# Side-chain swaps in a minibinder against NAD kinase

The target was NAD kinase from *Thermococcus kodakarensis*.

Target sequence: MKFGVVARRDKLEALKLAYRVYDFLKVSGFDVVVDEDTYRYLGEFSEDDVLPLEEFDVDIIVVIGGDGTILRVEHKTKKEIPILGINMGTLGFLTEVEPHETFFALSRVIEGDYHIDERIKLRTFLDGENRVPDALNEVAVLTGIPGKIIHLKYYIDGGLADEVRADGLIISTPTGSTGYAMSAGGPFVDPRLDVVVIAPLAPIALSSRPMVVPSSSRIDVRNVAMTREVILSVDGQFYTYLSPETEITIVRSPRKTKFVRFNREIYPKYTMKIKSRF

Starting binder: MSKLERVLEIKRELAKYMDEEAKRNVKRFVKFIEKIIKAIGDDEEAKNKLKEILRMRVEDMYEYYEEELEKDPDNENLKEILRYLRKAFRILDE

Predicted starting complex, target first:
């Protein structure tokens, strides 16, 4: 079994835990690689074990950080590698394990006592070309000029679904339903459902309500005015300016994100994370 | 019962549930320590290095649960967790 180790870059505590995980796995007889950013801050890793994230070819990646660190890993890795998330952030919906549970969790992984939780992703084509990362949470088409609304039409499987004047349009997976889409008025969606949420962001008309559609749907977004730049945001991690004429198509990705899980029940874990803050 | 008392009762019940799960995890981990040390076999240098690493990890766990017990001194699950971690120390010191 081969492991990758990645830590959030801005917290020494996470970097130290990453080294402890690395050292434990190496001494236990496993092959371990570490990403270049994690290595930069703690030189105790062997240089022979350092790789860029894009070159990771391992059985499991141990990610030590918050949901943002997991999203960064998913944007950079080229293979569908299962992720074990160790929470070194605030409230995390993607992480599985608290830091004090790390070595319990590693022992269960080593013994094969876990399952894989697969999450759908969204793929975006810009003028027919896929040149942006797949989204685990959401793709957002946003106004390029703060304070100026944009005018969008969106189509579902070739049929006009709505025309909106808004700050933007959010297209979310079930995984992303607790994020930006929820802030825009979308529902919480059980991640086992094969659906996508489409939610206007701050629309002028209240009749522009969120929609839930099959994940197999093709979603096309067009800028009606063609006079204002738009921003494409992917998981709040990647963004690019688009010309007003750019044709945006969003589909279910052929790739999925894979999480290492020990508990099959979603709702008790979600409830405990919310209540632990009070 | 007041709203505050109800909230505190719910928090206590959730803490008890999590403590039972943590206790099961610690028991499992102690058994794992025995297995992984045995699996290294006859390489005494590697075995001693693994024991040292595991000891440091058990020390980190012990500190965490000791602090949790100070917050809730009558918590029998936390006392039992600490007893299992002391057993882990004995295995690692053999």
């Amino acid at each position: 079994m081969k492991f990758g180790v990645v830590a959030r870059r801005d917290k020494l505590e996470a970097l130290k835990l990453a080294y402890r995980v690395y050292d434990f796995l190496k001494v236990s007889g496993f092959d371990v690689v570490v990403d270049e950013d994690t290595y930069r801050y703690l030189g105790e890793f062997s240089e022979d074990d350092v790789l860029p994230l894009e070159e990771f070819d391992v059985d499991i990646i141990v990610v030590i950080g918050g949901d943002g660190t997991i999203l960064r890993v998913e944007h950079k890795t080229k293979k569908e590698i299962p992720i074990l998330g160790i929470n070194m952030g605030t409230l995390g919906f993607l992480t599985e394990v608290e830091p004090h549970e790390t070595f319990f969790a590693l022992s269960r992984v080593i013994e094969g006592d876990y399952h894989i939780d697969e999450r759908i992703k969204l793929r975006t084509f810009l003028d027919g070309e896929n040149r942006v990362p797949d989204a685990l949470n959401e793709v957002a088409v946003l106004t390029g000029i703060p304070g100026k609304i944009i005018h969008l039409k969106y189509y579902i499987d070739g049929g006009l679904a709505d025309e909106v004047r808004a700050d933007g349009l959010i297209i979310s997976t079930p995984t992303g339903s607790t994020g930006y889409a929820m802030s825009a008025g979308g529902p919480f969606v059980d991640p086992r459902l094969d659906v996508v949420v489409i939610a206007p962001l701050a629309p002028i008309a209240l009749s522009s309500r969120p929609m839930v559609v099959p994940s197999s749907s093709r979603i096309d977004v067009r800028n009606v005015a063609m006079t204002r730049e738009v921003i494409l945001s992917v998981d709040g991690q990647f963004y690019t300016y688009l010309s007003p004429e750019t044709e945006i198509t969003i589909v279910r990705s052929p790739r999925k994100t894979k999480f290492v899980r020990f508990n099959r029940e979603i709702y008790p874990k979600y409830t405990m994370k919310i209540k632990s803050r009070f | 019962m007041s709203k505050l008392e109800r909230v505190l009762e719910i928090k206590r019940e959730l803490a008890k549930y999590m403590d039972e799960e943590a206790k099961r995890n610690v028991k499992r981990f102690v058994k794992f320590i025995e297995k992984i040390i045995k699996a290294i076999g006859d390489d005494e240098e590697a075995k001693n290095k693994l024991k040292e690493i595991l000891r440091m990890r058990v020390e980190d766990m012990y500190e965490y649960y000791e602090e949790e017990l100070e917050k809730d001194p009558d918590n029998e699950n936390l006392k039992e967790i600490l007893r299992y971690l002391r057993k882990a120390f004995r295995i690692l010191d053999e």

Nothing here was measured: every structure was predicted, and every outcome came from scoring the modelled interface.

## 1. Asn25 to Thr

Swapping binder Asn25 to Thr gave a poorer predicted binder than the starting design, which remained the template, the best design so far. Asn25, in helix 1, had rested against target Phe104. The mutant could not be placed reliably, so any new contacts were unknown.

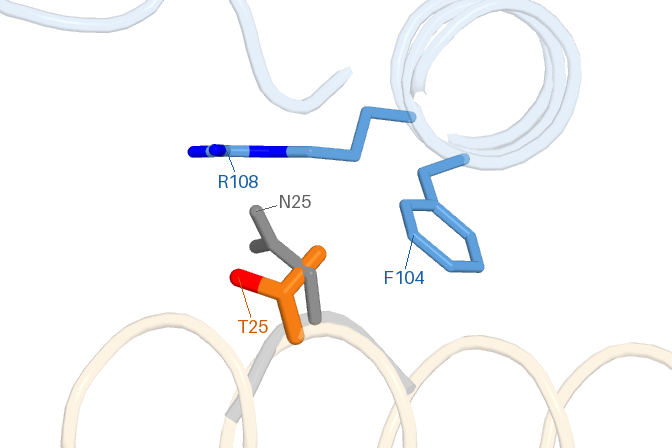
Asn25 to Thr overlaid on the template's pose, with the old side chain gray, the new one orange, and target Phe104 and Arg108 blue. Dashes in these pictures mark polar contacts in a single prediction; the description keeps to bonds found in a majority of the models.

## 2. Lys11 to Val and Tyr17 to Pro

With Lys11 to Val and Tyr17 to Pro, the mutant ranked lower than the template. Its pose was uncertain. Lys11 had only grazed target Phe278 and Tyr17 had no stable partner, so lost contacts explained little. Proline, which lacks a backbone amide hydrogen, may have disrupted helix 1.

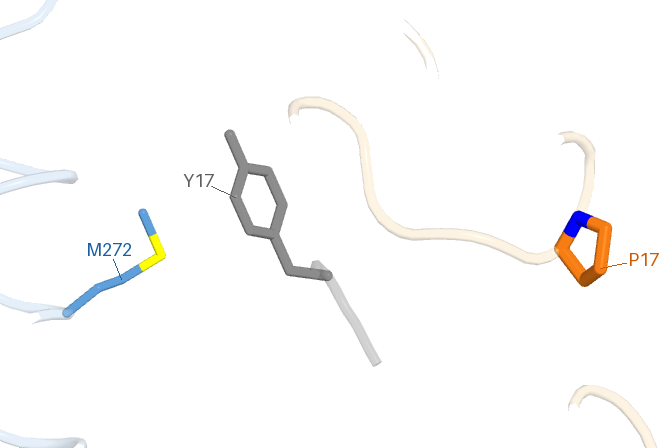
Tyr17 to Pro overlaid on the template's pose, with target Met272.

## 3. Val7 to Asn

Val7 to Asn scored above the template and was carried forward. Valine had made no consistent contact from this spot early in helix 1, whereas asparagine hydrogen-bonded to target Lys275. An amide oxygen can accept a bond from lysine, which plausibly explained the gain.

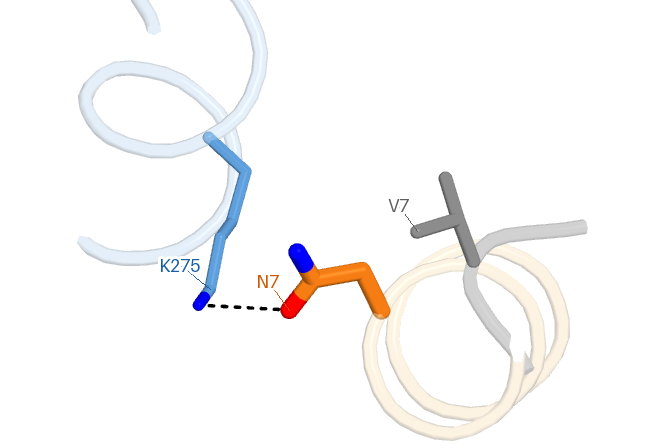
Val7 to Asn beside target Lys275, with the old binder overlaid on the new pose.

## 4. Leu50 to Phe and Ile53 to Glu

The mutant combining Leu50 to Phe and Ile53 to Glu was far inferior by the score. In helix 2, Leu50 had touched target Val27, and Ile53 target Phe24 and Val27; afterwards no dependable pose emerged. A charge on this greasy patch or crowding by the ring could have been responsible.

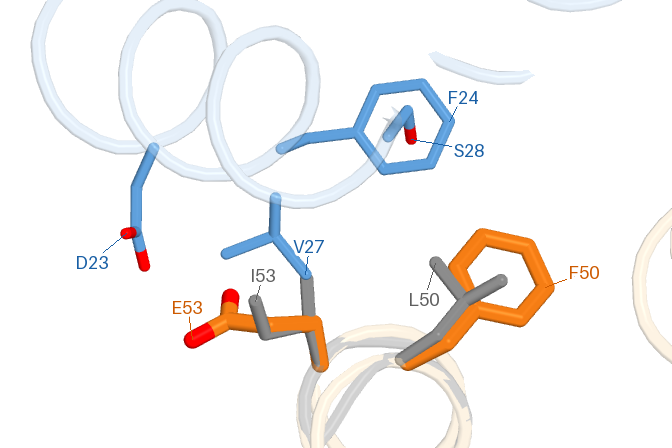
Leu50 to Phe and Ile53 to Glu overlaid on the template's pose, with target Asp23, Phe24, Val27 and Ser28.

## 5. Ile10 to Ala and Phe32 to Ile

Together, Ile10 to Ala and Phe32 to Ile ranked far lower. Phe32 had nestled among target Phe24, Ser107, Ile110 and Glu111, while Ile10 had brushed target Thr271 and Lys275. The mutant's placement was unreliable. Both swaps removed nonpolar surface from helix 1, and their effects could not be separated.

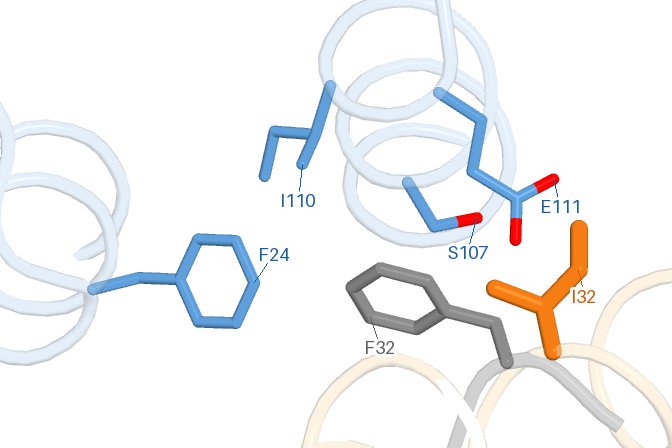
Phe32 to Ile, with target Phe24, Ser107, Ile110 and Glu111.

## 6. Arg57 to Gly

Arg57 to Gly made a far better predicted binder, which became the template. The helix 2 arginine had lain against target Arg20 and Phe103, bringing two positive charges together. Glycine only skimmed that surface. Binder Met56 now reached target Arg20, and binder Asp60 formed a salt bridge with it while touching target His100.

Relieving the repulsion and making room for an acid probably outweighed glycine's poor helix propensity and the contacts that binder Val26 and Met61 lost with target Phe104.

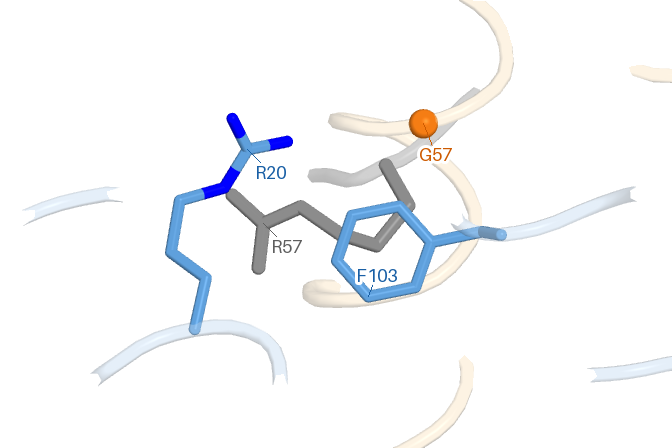
Arg57 to Gly, with target Arg20 and Phe103.

## 7. Phe32 to Met

Phe32 to Met scored about level with the template and was not kept. Methionine retained target Ser107 and Glu111 but traded Ile110 for Phe104 and Arg108, while binder Phe29 lost target Ser107. A flexible nonpolar chain could apparently stand in for the ring.

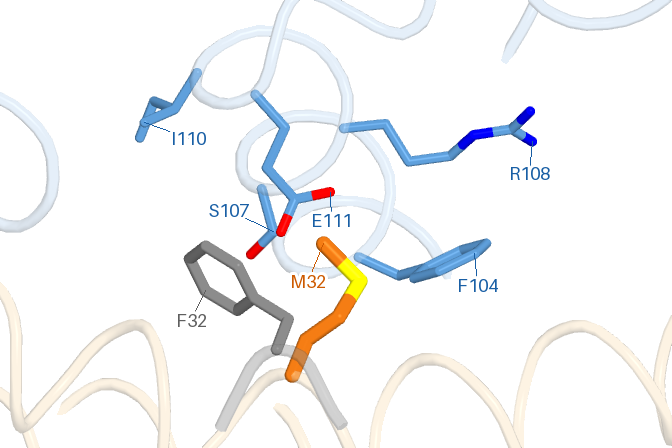
Phe32 to Met, with target Phe104, Ser107, Arg108, Ile110 and Glu111.

## 8. Lys35 to Arg and Asp60 to Tyr

The mutant carrying Lys35 to Arg and Asp60 to Tyr was predicted to bind more weakly. Arg35 preserved the salt bridge to target Glu111. Tyr60 lay against target Pro99 and His100 but gave up the bridge to target Arg20, which also lost contact with binder Met56. Removing the acid seemed the likelier cause, though it was not tested alone.

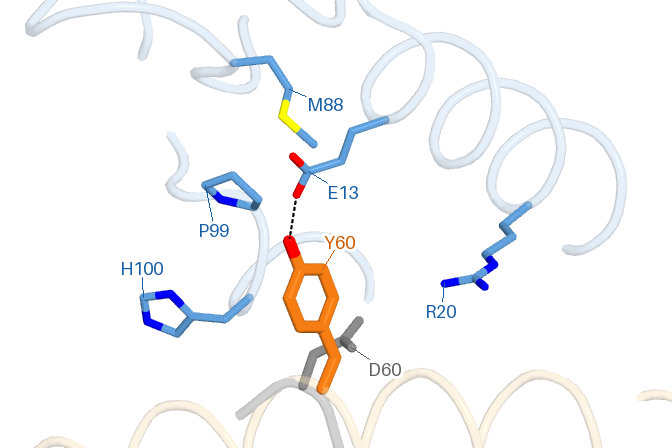
Asp60 to Tyr, with target residues including Arg20, Pro99 and His100.

## 9. Glu21 to Asn and Tyr64 to Gly

Pairing Glu21 to Asn with Tyr64 to Gly scored far below the template. Glu21 had hydrogen-bonded to target Asn263, and Tyr64 had leaned on target His100. Neither replacement held a contact, and binder Arg28 stopped packing against target Arg108. Shorter side chains presumably could not reach, and glycine may also have loosened helix 2.

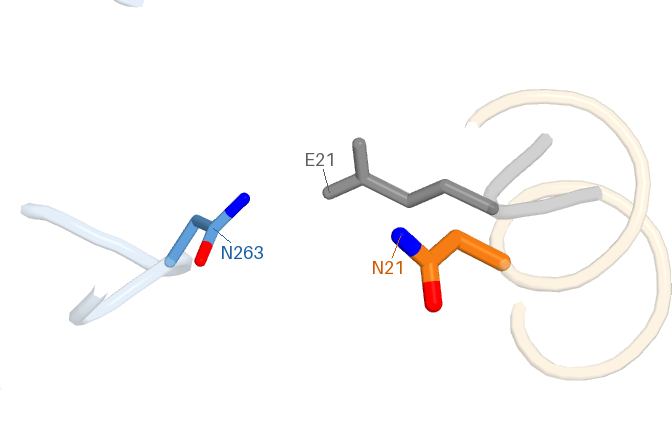
Glu21 to Asn, with target Asn263.

## 10. Arg28 to Trp and Phe29 to Asn

Arg28 to Trp with Phe29 to Asn produced a much poorer predicted binder. Arg28 had formed a salt bridge with target Asp113 and lain along target Phe104 and Arg108; tryptophan merely grazed Arg108. Phe29 had covered target Phe103, Phe104 and Ser107; asparagine kept only Phe104.

The binder shifted, and although its Phe32 found extra partners, its Leu14, Glu21 and Asn25 lost contacts. One or both original residues probably held helix 1 in register.

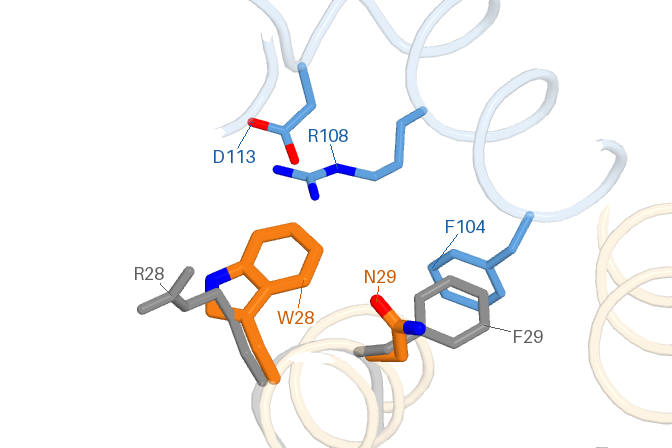
Arg28 to Trp and Phe29 to Asn, with target Phe104, Arg108 and Asp113 and the old binder overlaid on the new pose.

## 11. Glu21 to Asp and Phe32 to Tyr

Glu21 to Asp plus Phe32 to Tyr was inferior by the score. The shorter acid lost the hydrogen bond to target Asn263. Tyr32 left target Ile110 but added Phe104, Arg108 and a hydrogen bond to Asp113, and binder Lys35 and Ile36 also gained packing. These additions apparently did not repay the losses, though either swap could have been at fault.

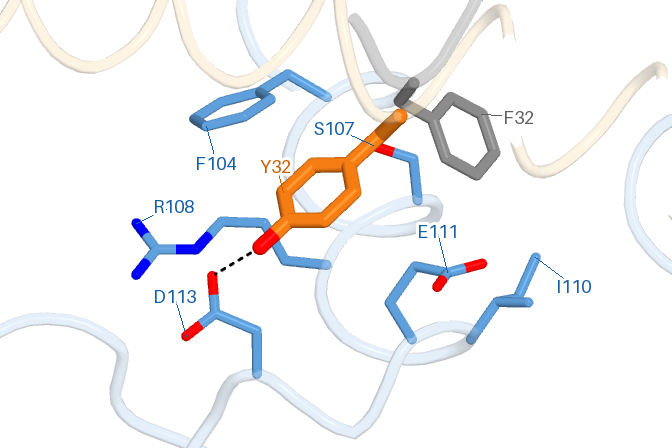
Phe32 to Tyr, with target residues including Phe104, Arg108, Ile110 and Asp113.

## 12. Phe32 to Leu

Phe32 to Leu ranked about even with the template, which stayed. Like methionine, leucine exchanged target Ile110 for Phe104 and Arg108. Binder Ile36 replaced Phe29 against target Ser107, and binder Arg28 lost its packing with target Arg108. Aromaticity again seemed dispensable, suggesting that mutant 5 had suffered from isoleucine's shape or from Ile10 to Ala.

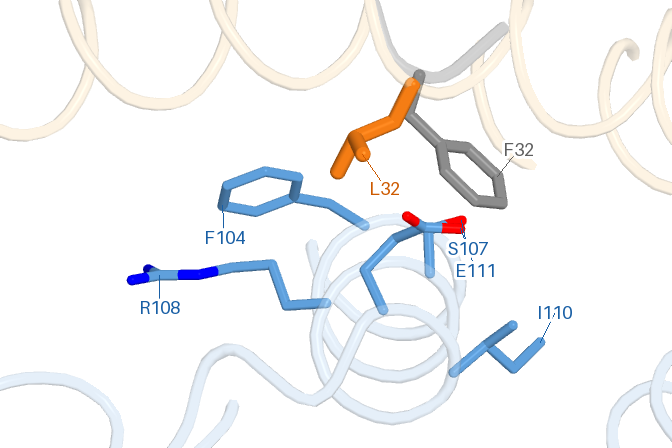
Phe32 to Leu, with target Phe104, Ser107, Arg108, Ile110 and Glu111.

## 13. Lys49 to Val and Met61 to Asn

With Lys49 to Val and Met61 to Asn, the mutant scored below the template. Val49 still touched target Val27 but lost lysine's salt bridge to target Asp23. Where Met61 had scarcely reached target His100, Asn61 bonded to its backbone and also met target Phe104. Binder Asn25 turned from that phenylalanine to target Arg108, while binder Val26 regained it. The missing salt bridge may have outweighed the new contacts.

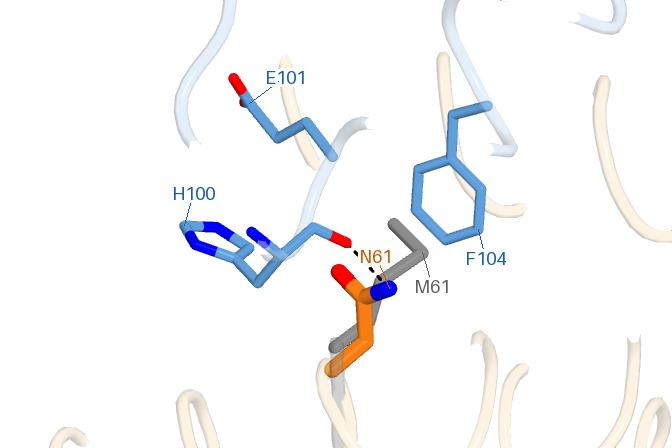
Met61 to Asn, with target His100, Glu101 and Phe104.

## 14. Met18 to Phe and Met56 to Glu

The mutant with Met18 to Phe and Met56 to Glu was predicted to bind more tightly and became the template. Met18 had only brushed target Met272, whereas the ring spread across target Pro268, Lys269 and Met272. Glu56 converted a packing contact with target Arg20 into a salt bridge. Broader packing, charge pairing or both could have helped.

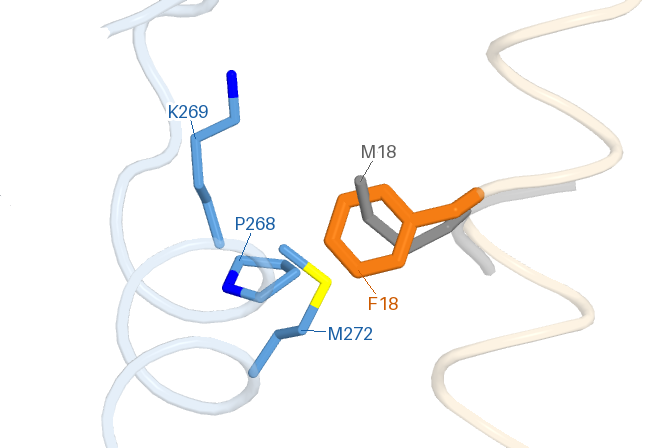
Met18 to Phe, with target Pro268, Lys269 and Met272.

## 15. Leu8 to Glu and Asp60 to Glu

Leu8 to Glu with Asp60 to Glu left the score essentially unchanged, and neither was kept. Position 8 had no stable target partner before or after. Glu60 lost target His100 but maintained the bridge to target Arg20, suggesting that charge mattered more than length here.

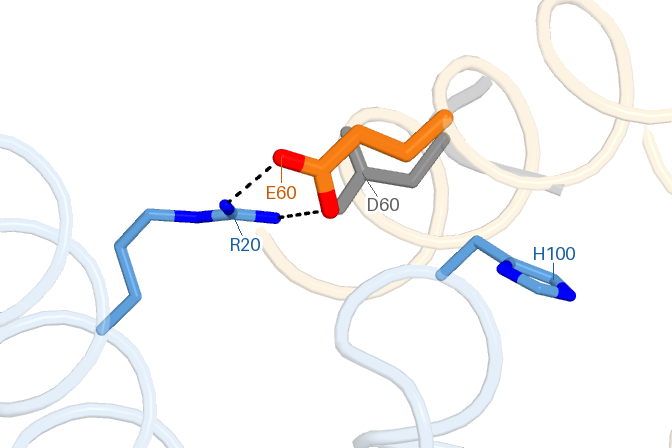
Asp60 to Glu, with target Arg20 and His100.

## 16. Ile40 to Val

Ile40 to Val ranked alongside the template and was not adopted. Neither side chain engaged the target steadily from this helix 1 position, so trimming a carbon probably mattered little.

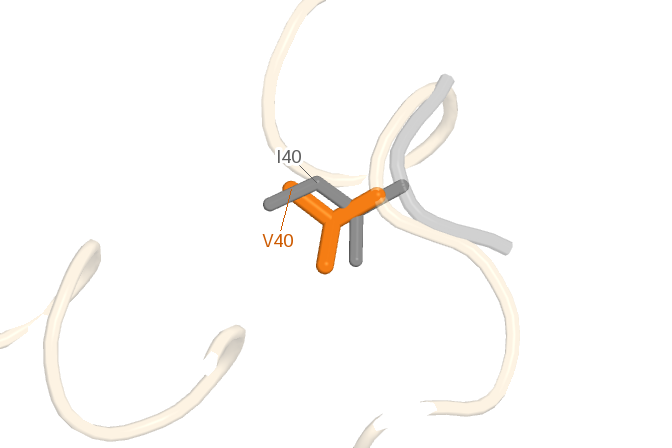
Ile40 to Val, with no target residue near enough to draw.

## What the predictions favored

Mutant 14 was the best overall and ranked far above the start, carrying Val7 to Asn, Met18 to Phe, Met56 to Glu and Arg57 to Gly.

Final binder: MSKLERNLEIKRELAKYFDEEAKRNVKRFVKFIEKIIKAIGDDEEAKNKLKEILREGVEDMYEYYEEELEKDPDNENLKEILRYLRKAFRILDE

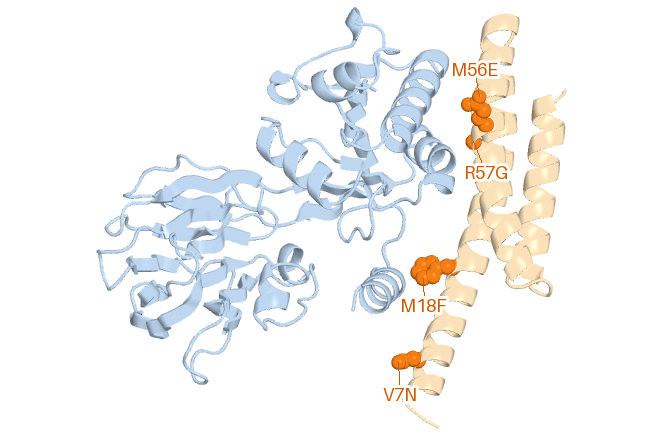
The final complex, with the target pale blue, the binder pale orange and the changed side chains as orange spheres.

The confidently modelled interface had a nonpolar center: binder Phe29, Phe32, Leu50, Ile53 and Leu54 covered the patch around target Phe24, Val27, Phe103 and Phe104. Position 32 accepted Phe, Met or Leu. Binder Leu14 and Phe18 extended the packing to target Pro268 and Met272, and binder Tyr64 met target His100.

Around that center, the predictions favored complementary charges: acids at binder positions 56 and 60 facing target Arg20, with glycine rather than arginine at 57, and bases at 28, 35 and 49 facing target Asp113, Glu111 and Asp23. They also favored asparagine at binder position 7, although its hydrogen bond was not evident in the final model, and probably glutamate's reach at 21.

The clearest thing to avoid was an arginine crowding target Arg20. Paired swaps also argued, less directly, against polar residues at binder positions 29 or 53, proline within helix 1, removing the Tyr64 ring, and trading salt bridges for other contacts.